# Replacements in a nanobody designed against oxaloacetate decarboxylase

The target was bacterial oxaloacetate decarboxylase.

Target sequence: MVKVSDGGDISQLTAATPSSAPVQVAAPAGTGTPVTAPLAGTIWKVIVSEGQTVAAGDVLLILETMKMETEIRAAQAGTVRGIAVKSGDAVAVGDTLLTLA

Starting nanobody, numbered sequentially along the chain: QVQLVESGGGLVQAGGSLKVSCAASGRGFRYLYMAWFRQAPGKEREFVSGINYRGDTKYADSVKGRFTISRDNTKNTVSLQMDSLKPEDTAVYYCAAAFGGELGRVSESYFDYWGQGTQVTVSS

Modelled complex:
């Protein structure tokens, strides 16, 4: 069939190539290393502040899972940026908690 | 959440020693940045000493060498041993705490939790 056209043209539903408008939903790539949740749970407390310099092994925040406290530590030295969570927030595995630059 | 209660204040003669203590209740004492501030009558509250969660310490220049801050994570207490006391040390001493604090943070605005204060009076 050279075209399929019964009533509403199917091209209307396919027209949603995202029209070229850029969506600025994230910080530029390469500005740091995201620190993500290794387990689902609830943020108990964020130990660091925005802009704080940390060394490898420093505690960044505490995640509470099934009555267990899990320390989320810096894998490397860096500066804390983009803290995305606060006490009481639920997180899933892989959710970004903050960025180290 | 965190509640702080100071104790150990009192009257002491110049050259003497006194220890003030801060008992913390609530969760997460071992992660707190803890500090002592003091306020003399008619003066602004000033930083005296701080101790971070790793046990690193900082002192105001006016007390360095005379005061020693320590923490006991099993008893959830922070103590300030004050030796060689001078009349200028007379003040209300406040215990303060914050999550997310670091030793360079000496302004009172960085601290979220405060005790009621304990009076220290040094007579000449």
């Amino acid at each position: 069939m050279v075209k399929v056209s019964d009533g509403g043209d199917i091209s209307q539903l396919t027209a949603a190539t995202p029209s070229s408008a850029p969506v600025q939903v994230a910080a530029p790539a390469g500005t740091g290393t995201p620190v993500t949740a290794p387990l689902a749970g609830t943020i108990w407390k964020v130990i660091v502040s925005e802009g704080q310099t940390v060394a490898a092994g420093d505690v960044l925040l505490i995640l509470e899972t099934m009555k267990m406290e899990t320390e989320i530590r810096a894998a490397q030295a860096g500066t804390v940026r983009g803290i995305a969570v606060k006490s009481g927030d639920a997180v899933a595995v892989g959710d970004t908690l903050l960025t180290l630059a | 959440q965190v509640q702080l209660v100071e104790s150990g204040g009192g009257l002491v003669q110049a050259g003497g020693s006194l220890k003030v203590s801060c008992a913390a209740s609530g969760r997460g004492f071992r992660y707190l940045y803890m500090a002592w501030f003091r306020q003399a009558p008619g003066k602004e509250r000033e930083f005296v000493s701080g101790i971070n969660y790793r046990g690193d310490t900082k002192y105001a220049d006016s007390v360095k060498g005379r005061f020693t801050i320590s923490r006991d994570n099993t008893k959830n207490t922070v103590s300030l041993q004050m030796d060689s006391l001078k009349p200028e040390d007379t003040a209300v001493y406040y215990c303060a705490a914050a999550f997310g604090g670091e030793l360079g943070r000496v302004s009172e605005s960085y601290f979220d939790y405060w005790g009621q204060g304990t009076q220290v009076t040094v007579s000449s």

All structures and outcomes described here were computed predictions, not measurements.

## The three CDR loops

The first variant made two replacements in the nanobody, R to K at position 54 in CDR2 and G to S at position 101 in CDR3. Neither original residue had assignable contacts, because the starting design could not be placed reliably on the target. The pair was expected to help. K54 lay against target D58 and formed a salt bridge with it, while S101 hydrogen-bonded to the backbone of target I47 and to target Q52. Either might have settled the complex. This variant became the incumbent, the best design so far and the basis for further replacements.

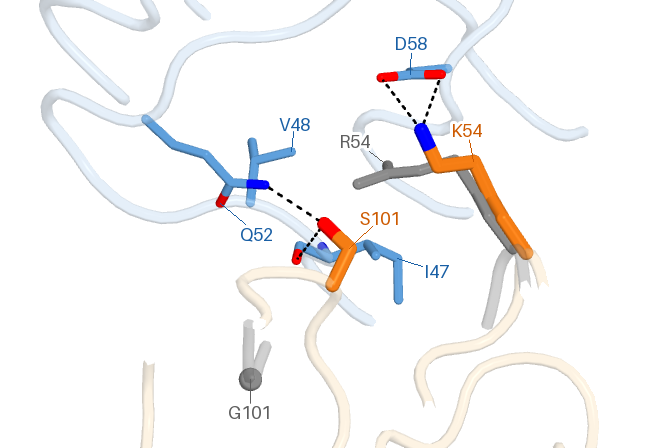
R to K at 54 and G to S at 101 near target I47, Q52 and D58, with old side chains gray, new ones orange and target residues blue. Dashes in these pictures mark polar contacts in a single prediction; the discussion ignores those that don't recur across predictions.

Next came R to W at position 27 in CDR1, with F to I at position 99 in CDR3. R27 had rested on target W44 and formed salt bridges with target E64 and E69, and F99 had leaned on target W44 and K45. This variant was expected to hurt badly and was dropped. No dependable arrangement emerged, perhaps because a positive charge and an aromatic contact were removed together.

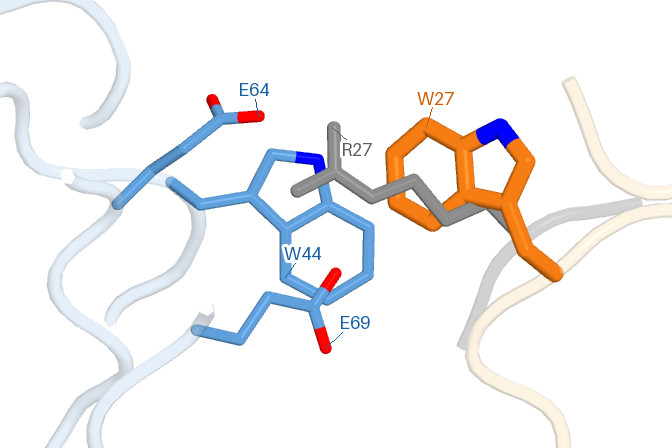
R to W at 27, overlaid on the incumbent's pose beside target W44, E64 and E69.

Two CDR1 replacements followed, G to Q at position 28 and Y to K at position 31. G28 had only grazed target W44, whereas Y31 had contacted target W44, I47, I62 and E71, hydrogen-bonding to the last. The combination was expected to hurt greatly. The nanobody's position became uncertain, and either the added bulk or the missing ring could have been responsible.

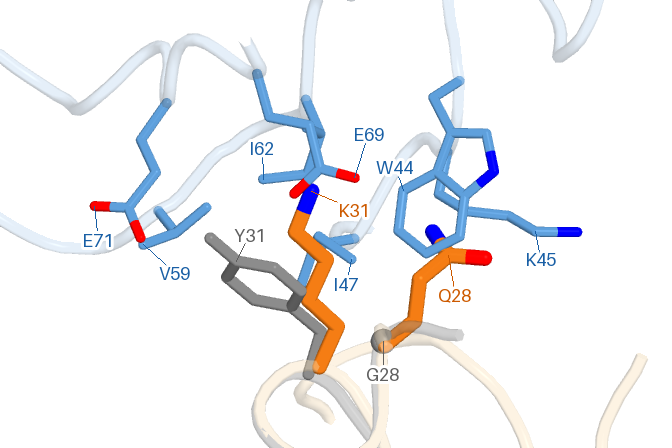
G to Q at 28 and Y to K at 31, overlaid on the incumbent's pose near target W44, I47, I62 and E71.

## CDR2 and CDR3, with the neighboring CDR1

L to I at position 103 altered a CDR3 residue that had no consistent contact with the target. It was expected to help and joined the incumbent. I103 made no steady contact either, but nanobody Y53 now lay against target I47. The β-branched side chain may have acted indirectly, by adjusting the shape of the loop.

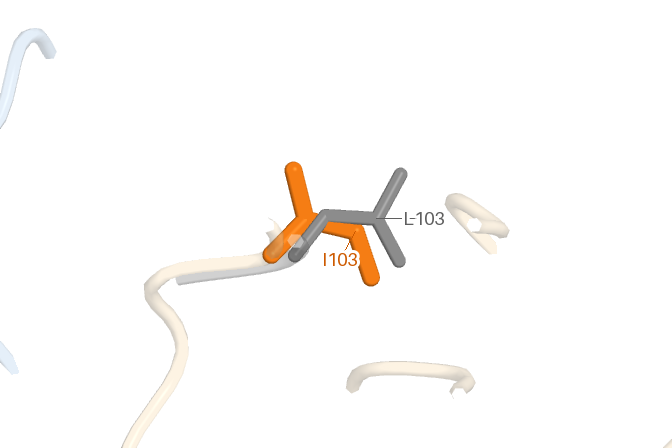
L to I at 103, with no target residue near enough to be drawn.

Y to R at position 53 replaced a CDR2 ring that sat against target I47 and V59 and hydrogen-bonded to the V59 backbone. This was expected to hurt substantially. R53 kept only the packing against V59. Nanobody R30 gained a salt bridge with target E69, but K54 lost its packing on target D58 and S101 lost a hydrogen bond to the target I47 backbone. A flexible, charged side chain probably suited this nonpolar patch poorly.

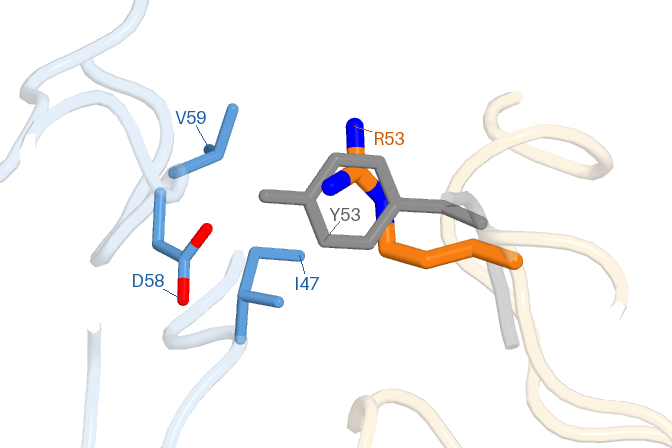
Y to R at 53 beside target I47, D58 and V59.

Another variant combined F to G at position 99 with S to Y at position 101. F99 had contacted target W44 and K45, and S101 had hydrogen-bonded to target I47 and Q52. Together they were expected to hurt severely. The complex could no longer be modelled with confidence, plausibly because one replacement left a gap, the other crowded a small polar site, or both.

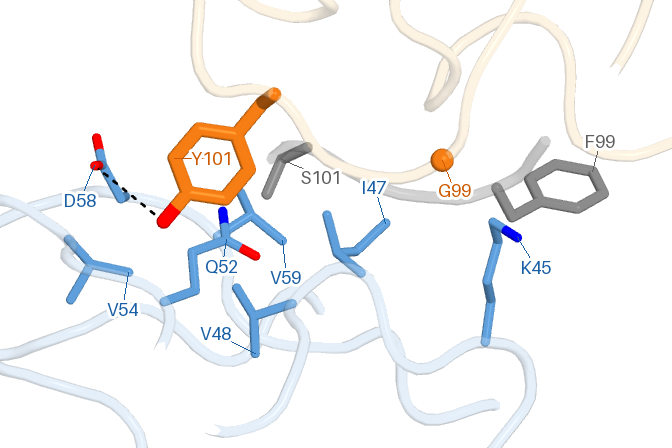
F to G at 99 and S to Y at 101 near target K45, I47 and Q52.

Y to F at position 53 removed just the hydroxyl from the residue that touched target I47 and V59. The replacement was expected to hurt. F53 stayed against I47 but lost both the packing and the hydrogen bond with V59, and K54 and S101 gave up the same contacts as in the arginine variant. The ring alone did less harm than arginine, suggesting that tyrosine contributed through both ring and hydroxyl.

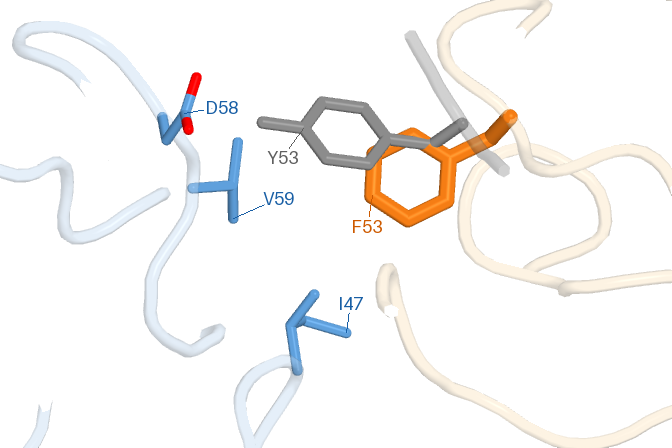
Y to F at 53 beside target I47, D58 and V59.

R to A at position 105 shortened a CDR3 side chain that had hydrogen-bonded to target S49. It was expected to hurt a great deal. A105 had no lasting contact, and two others disappeared: nanobody Y53 with target I47, and nanobody E102 with target Q52. The arginine may have braced the loop as well as reaching the target.

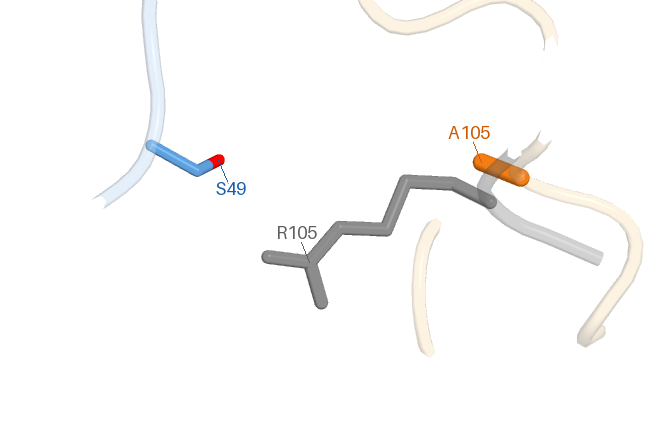
R to A at 105 near target S49.

With E to N at position 102, the replaced CDR3 residue was one that hydrogen-bonded to target S49 and rested on target Q52. This variant was expected to hurt. N102 touched both but lacked the hydrogen bond, and nanobody Y53 slipped off target I47. The shorter, neutral amide was presumably a poorer partner for the serine.

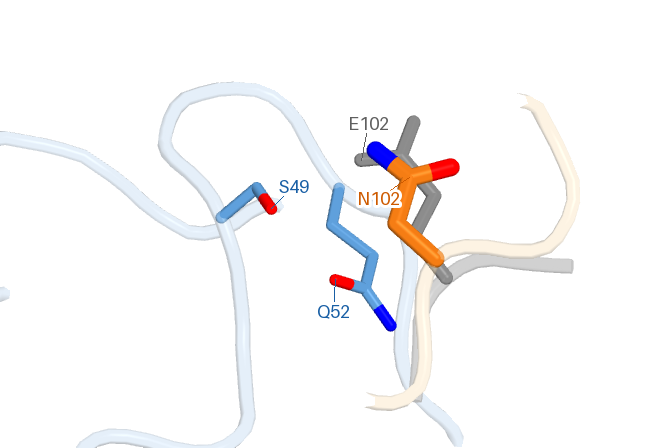
E to N at 102 beside target S49 and Q52.

Y to F at position 31 was then paired with F to L at position 99. Both original rings had contacted target W44, and Y31 had also hydrogen-bonded to target E71. The pair was expected to hurt heavily. Although both replacements were chemically conservative, no reliable placement remained. The cost of the hydroxyl at 31 could not be separated from that of the ring at 99.

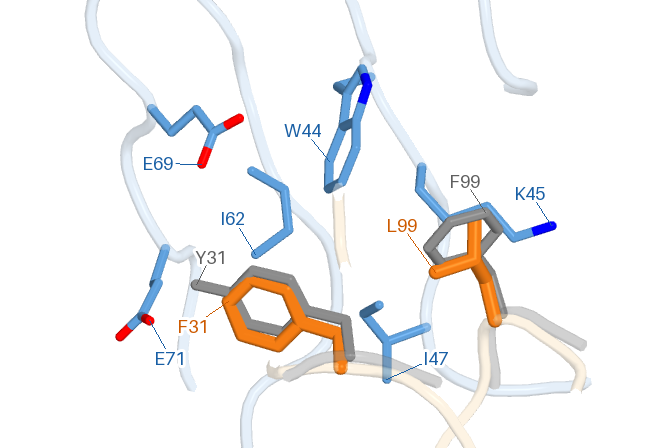
Y to F at 31 and F to L at 99 near target W44, K45, I62 and E71.

E to L at position 102 put a nonpolar side chain where glutamate had met target S49 and Q52. It was expected to hurt. L102 retained only the Q52 contact. Leucine and asparagine both lost the hydrogen bond to S49, which pointed to a role for the carboxylate.

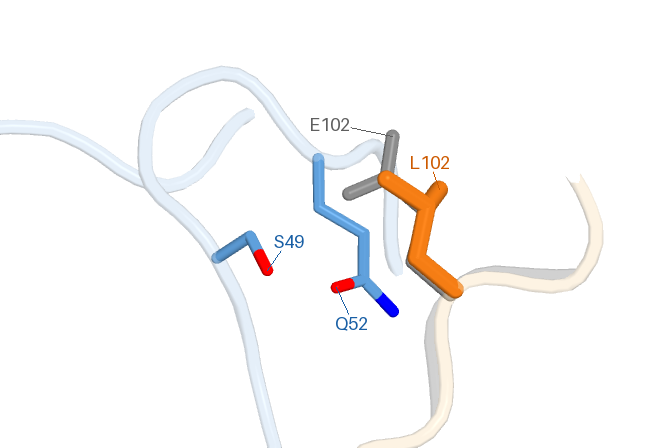
E to L at 102 beside target S49 and Q52.

## CDR1 at target W44 and CDR3 at target I47

G to A at position 28 added a methyl group where glycine had just brushed target W44. This was expected to hurt sharply. A28 made fuller contact with W44, so the contacts did not explain the result. The loop may have needed a backbone conformation that glycine adopts most easily.

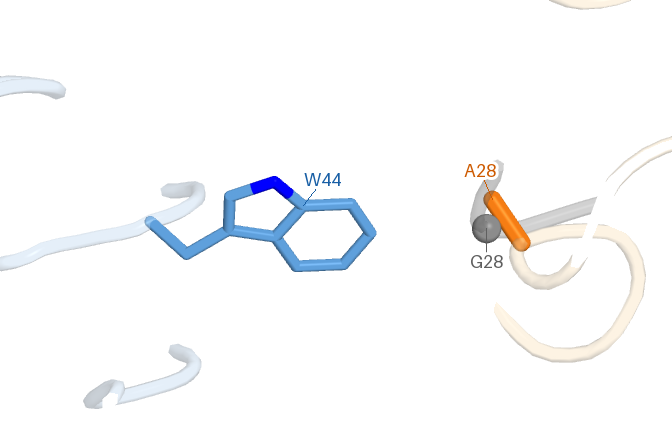
G to A at 28 next to target W44.

S to G at position 101 restored the starting residue in place of the serine that hydrogen-bonded to target I47 and Q52. The reversal was expected to hurt greatly. G101 only skimmed I47, and all the hydrogen bonds at this position vanished, including the one between backbones. Serine thus mattered in its own right, probably by supplying a hydroxyl and steadying the main chain.

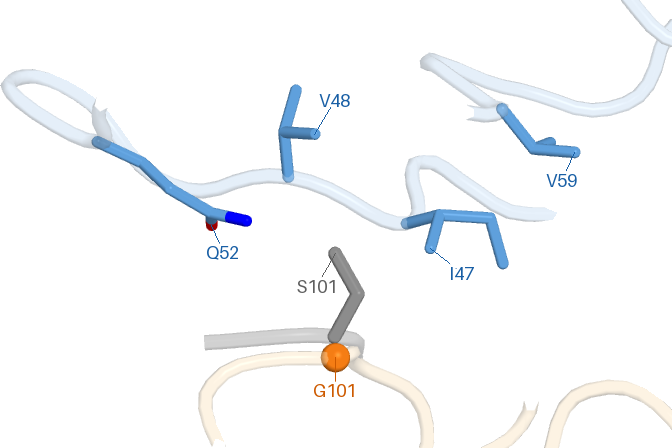
S to G at 101 near target I47, V48 and Q52.

G to F at position 28 introduced a large ring at the glycine's slight contact with target W44. It was expected to hurt badly. F28 lay against target W44, I62 and E69, and nanobody Y31 reached target V59. However, nanobody R27 and Y31 both left W44, and Y53 left target I47. The ring appeared to win its contacts by displacing its neighbors.

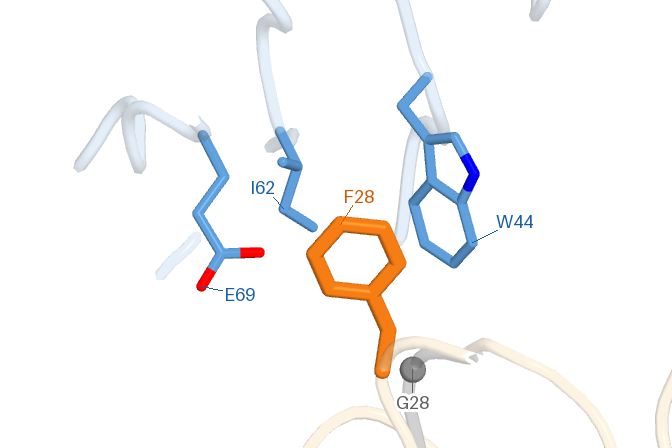
G to F at 28 among target W44, I62 and E69.

R to L at position 27 exchanged the arginine that lay on target W44 and paired with target E64 and E69. This replacement was expected to hurt. L27 made no salt bridges and hardly reached W44. A long cationic side chain seemed better suited to an aromatic ring flanked by acids.

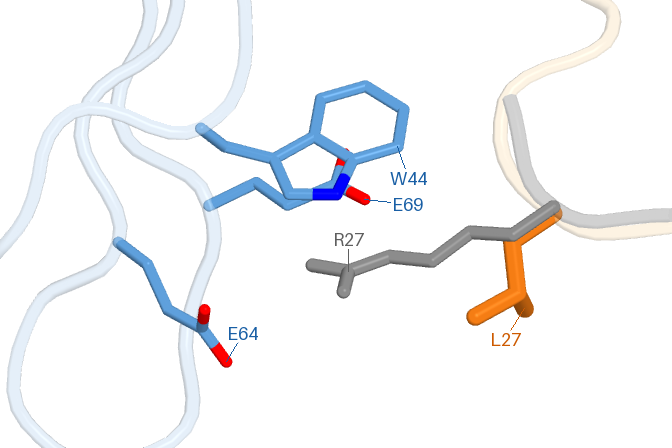
R to L at 27 near target W44, E64 and E69.

R to W at position 27 was revisited, now with S to I at position 101. The original residues had supplied salt bridges to target E64 and E69 and hydrogen bonds to target I47 and Q52, respectively. The variant was expected to hurt severely. It gave no trustworthy model of the complex, possibly because polar anchors were lost from two loops at once.

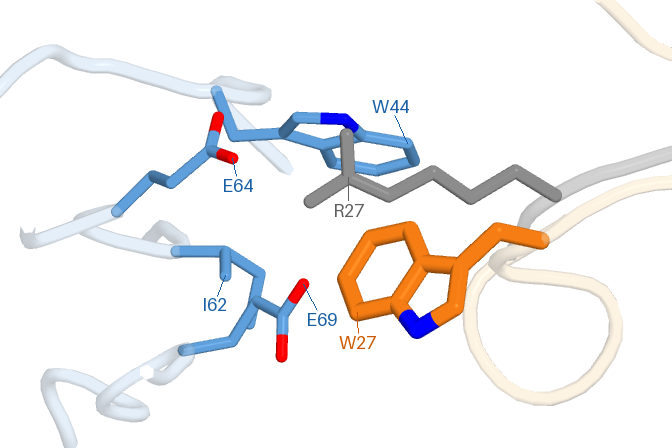
R to W at 27 near target W44, I62, E64 and E69.

R to Y at position 27 and Y to N at position 31 changed two CDR1 residues that shared target W44 and between them engaged target E64, E69 and E71. These were expected to hurt substantially. The nanobody had no well-defined position, and the new tyrosine apparently could not make up for the combined loss of the charge at 27 and the ring at 31.

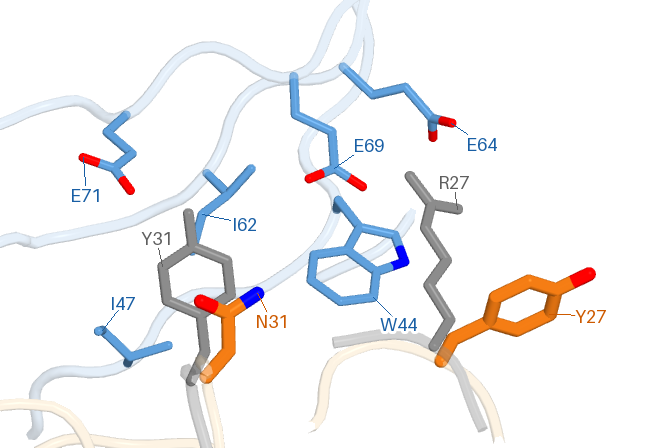
R to Y at 27 and Y to N at 31, overlaid on the incumbent's pose near target W44, E64, E69 and E71.

G to K at position 100 placed a long, charged side chain in CDR3, where glycine had lightly touched target I47. It was expected to help greatly and was added to the incumbent. K100 brushed target V46, I47, V48 and S49, while nanobody Y31 lost its contact with I47. Such light contacts did not account for the size of the gain, though replacing glycine may have stiffened the loop.

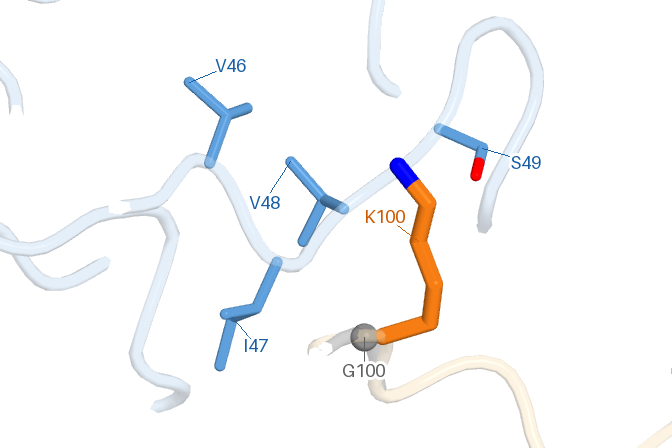
G to K at 100 alongside target V46, I47, V48 and S49.

G to R at position 28 put a second arginine beside R27, at a site of only faint contact with target W44. This was expected to hurt. R28 lay against target W44, E64 and E69 and formed salt bridges with both glutamates. Meanwhile, R27 lost W44 and its E69 salt bridge, and Y31 also lost W44. The new arginine largely took over existing contacts, and its charge may explain why it cost less than alanine or phenylalanine.

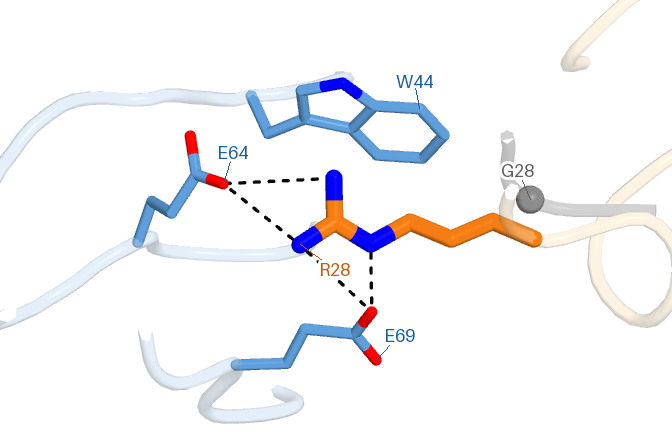
G to R at 28 beside target W44, E64 and E69.

## The whole interface

The best design carried four replacements: R to K at position 54, G to K at 100, G to S at 101 and L to I at 103. It had a confidently modelled interface and was predicted to bind far better than the starting nanobody.

Final sequence: QVQLVESGGGLVQAGGSLKVSCAASGRGFRYLYMAWFRQAPGKEREFVSGINYKGDTKYADSVKGRFTISRDNTKNTVSLQMDSLKPEDTAVYYCAAAFKSEIGRVSESYFDYWGQGTQVTVSS

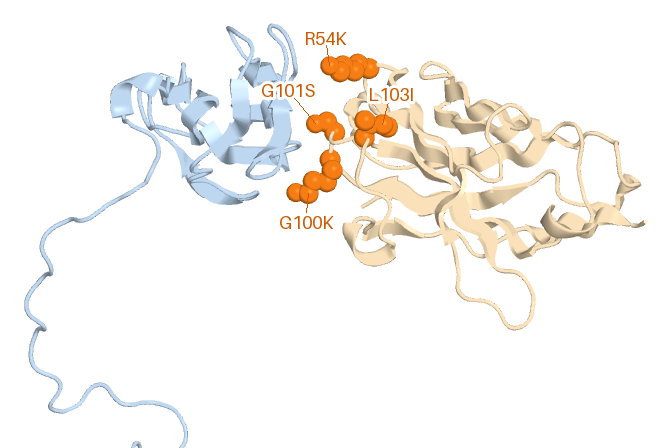
The final complex, with the target pale blue, the nanobody pale orange and side chains that differ from the start as orange spheres.

Around target W44, the predictions favored a long cation at nanobody position 27 to reach target E64 and E69, with glycine beside it at 28. They also supported keeping Y31, which bonded to target E71, and F99, which lay on target W44 and K45, although neither was replaced alone.

Around target I47, they favored tyrosine at nanobody position 53 for packing and a hydrogen bond to the target V59 backbone, and a small hydroxyl residue at 101 for bonding to I47 and target Q52. Lysine at 54 paired with target D58, but its separate benefit was untested. Within CDR3, K100, E102, I103 and R105 were preferred to the alternatives tried, perhaps partly for their effects on loop shape.

The predictions argued against adding a side chain at 28, removing the charge at 27, 102 or 105, and giving up the hydroxyl at 53 or 101. New contacts were not favored when they displaced those already anchoring the nanobody.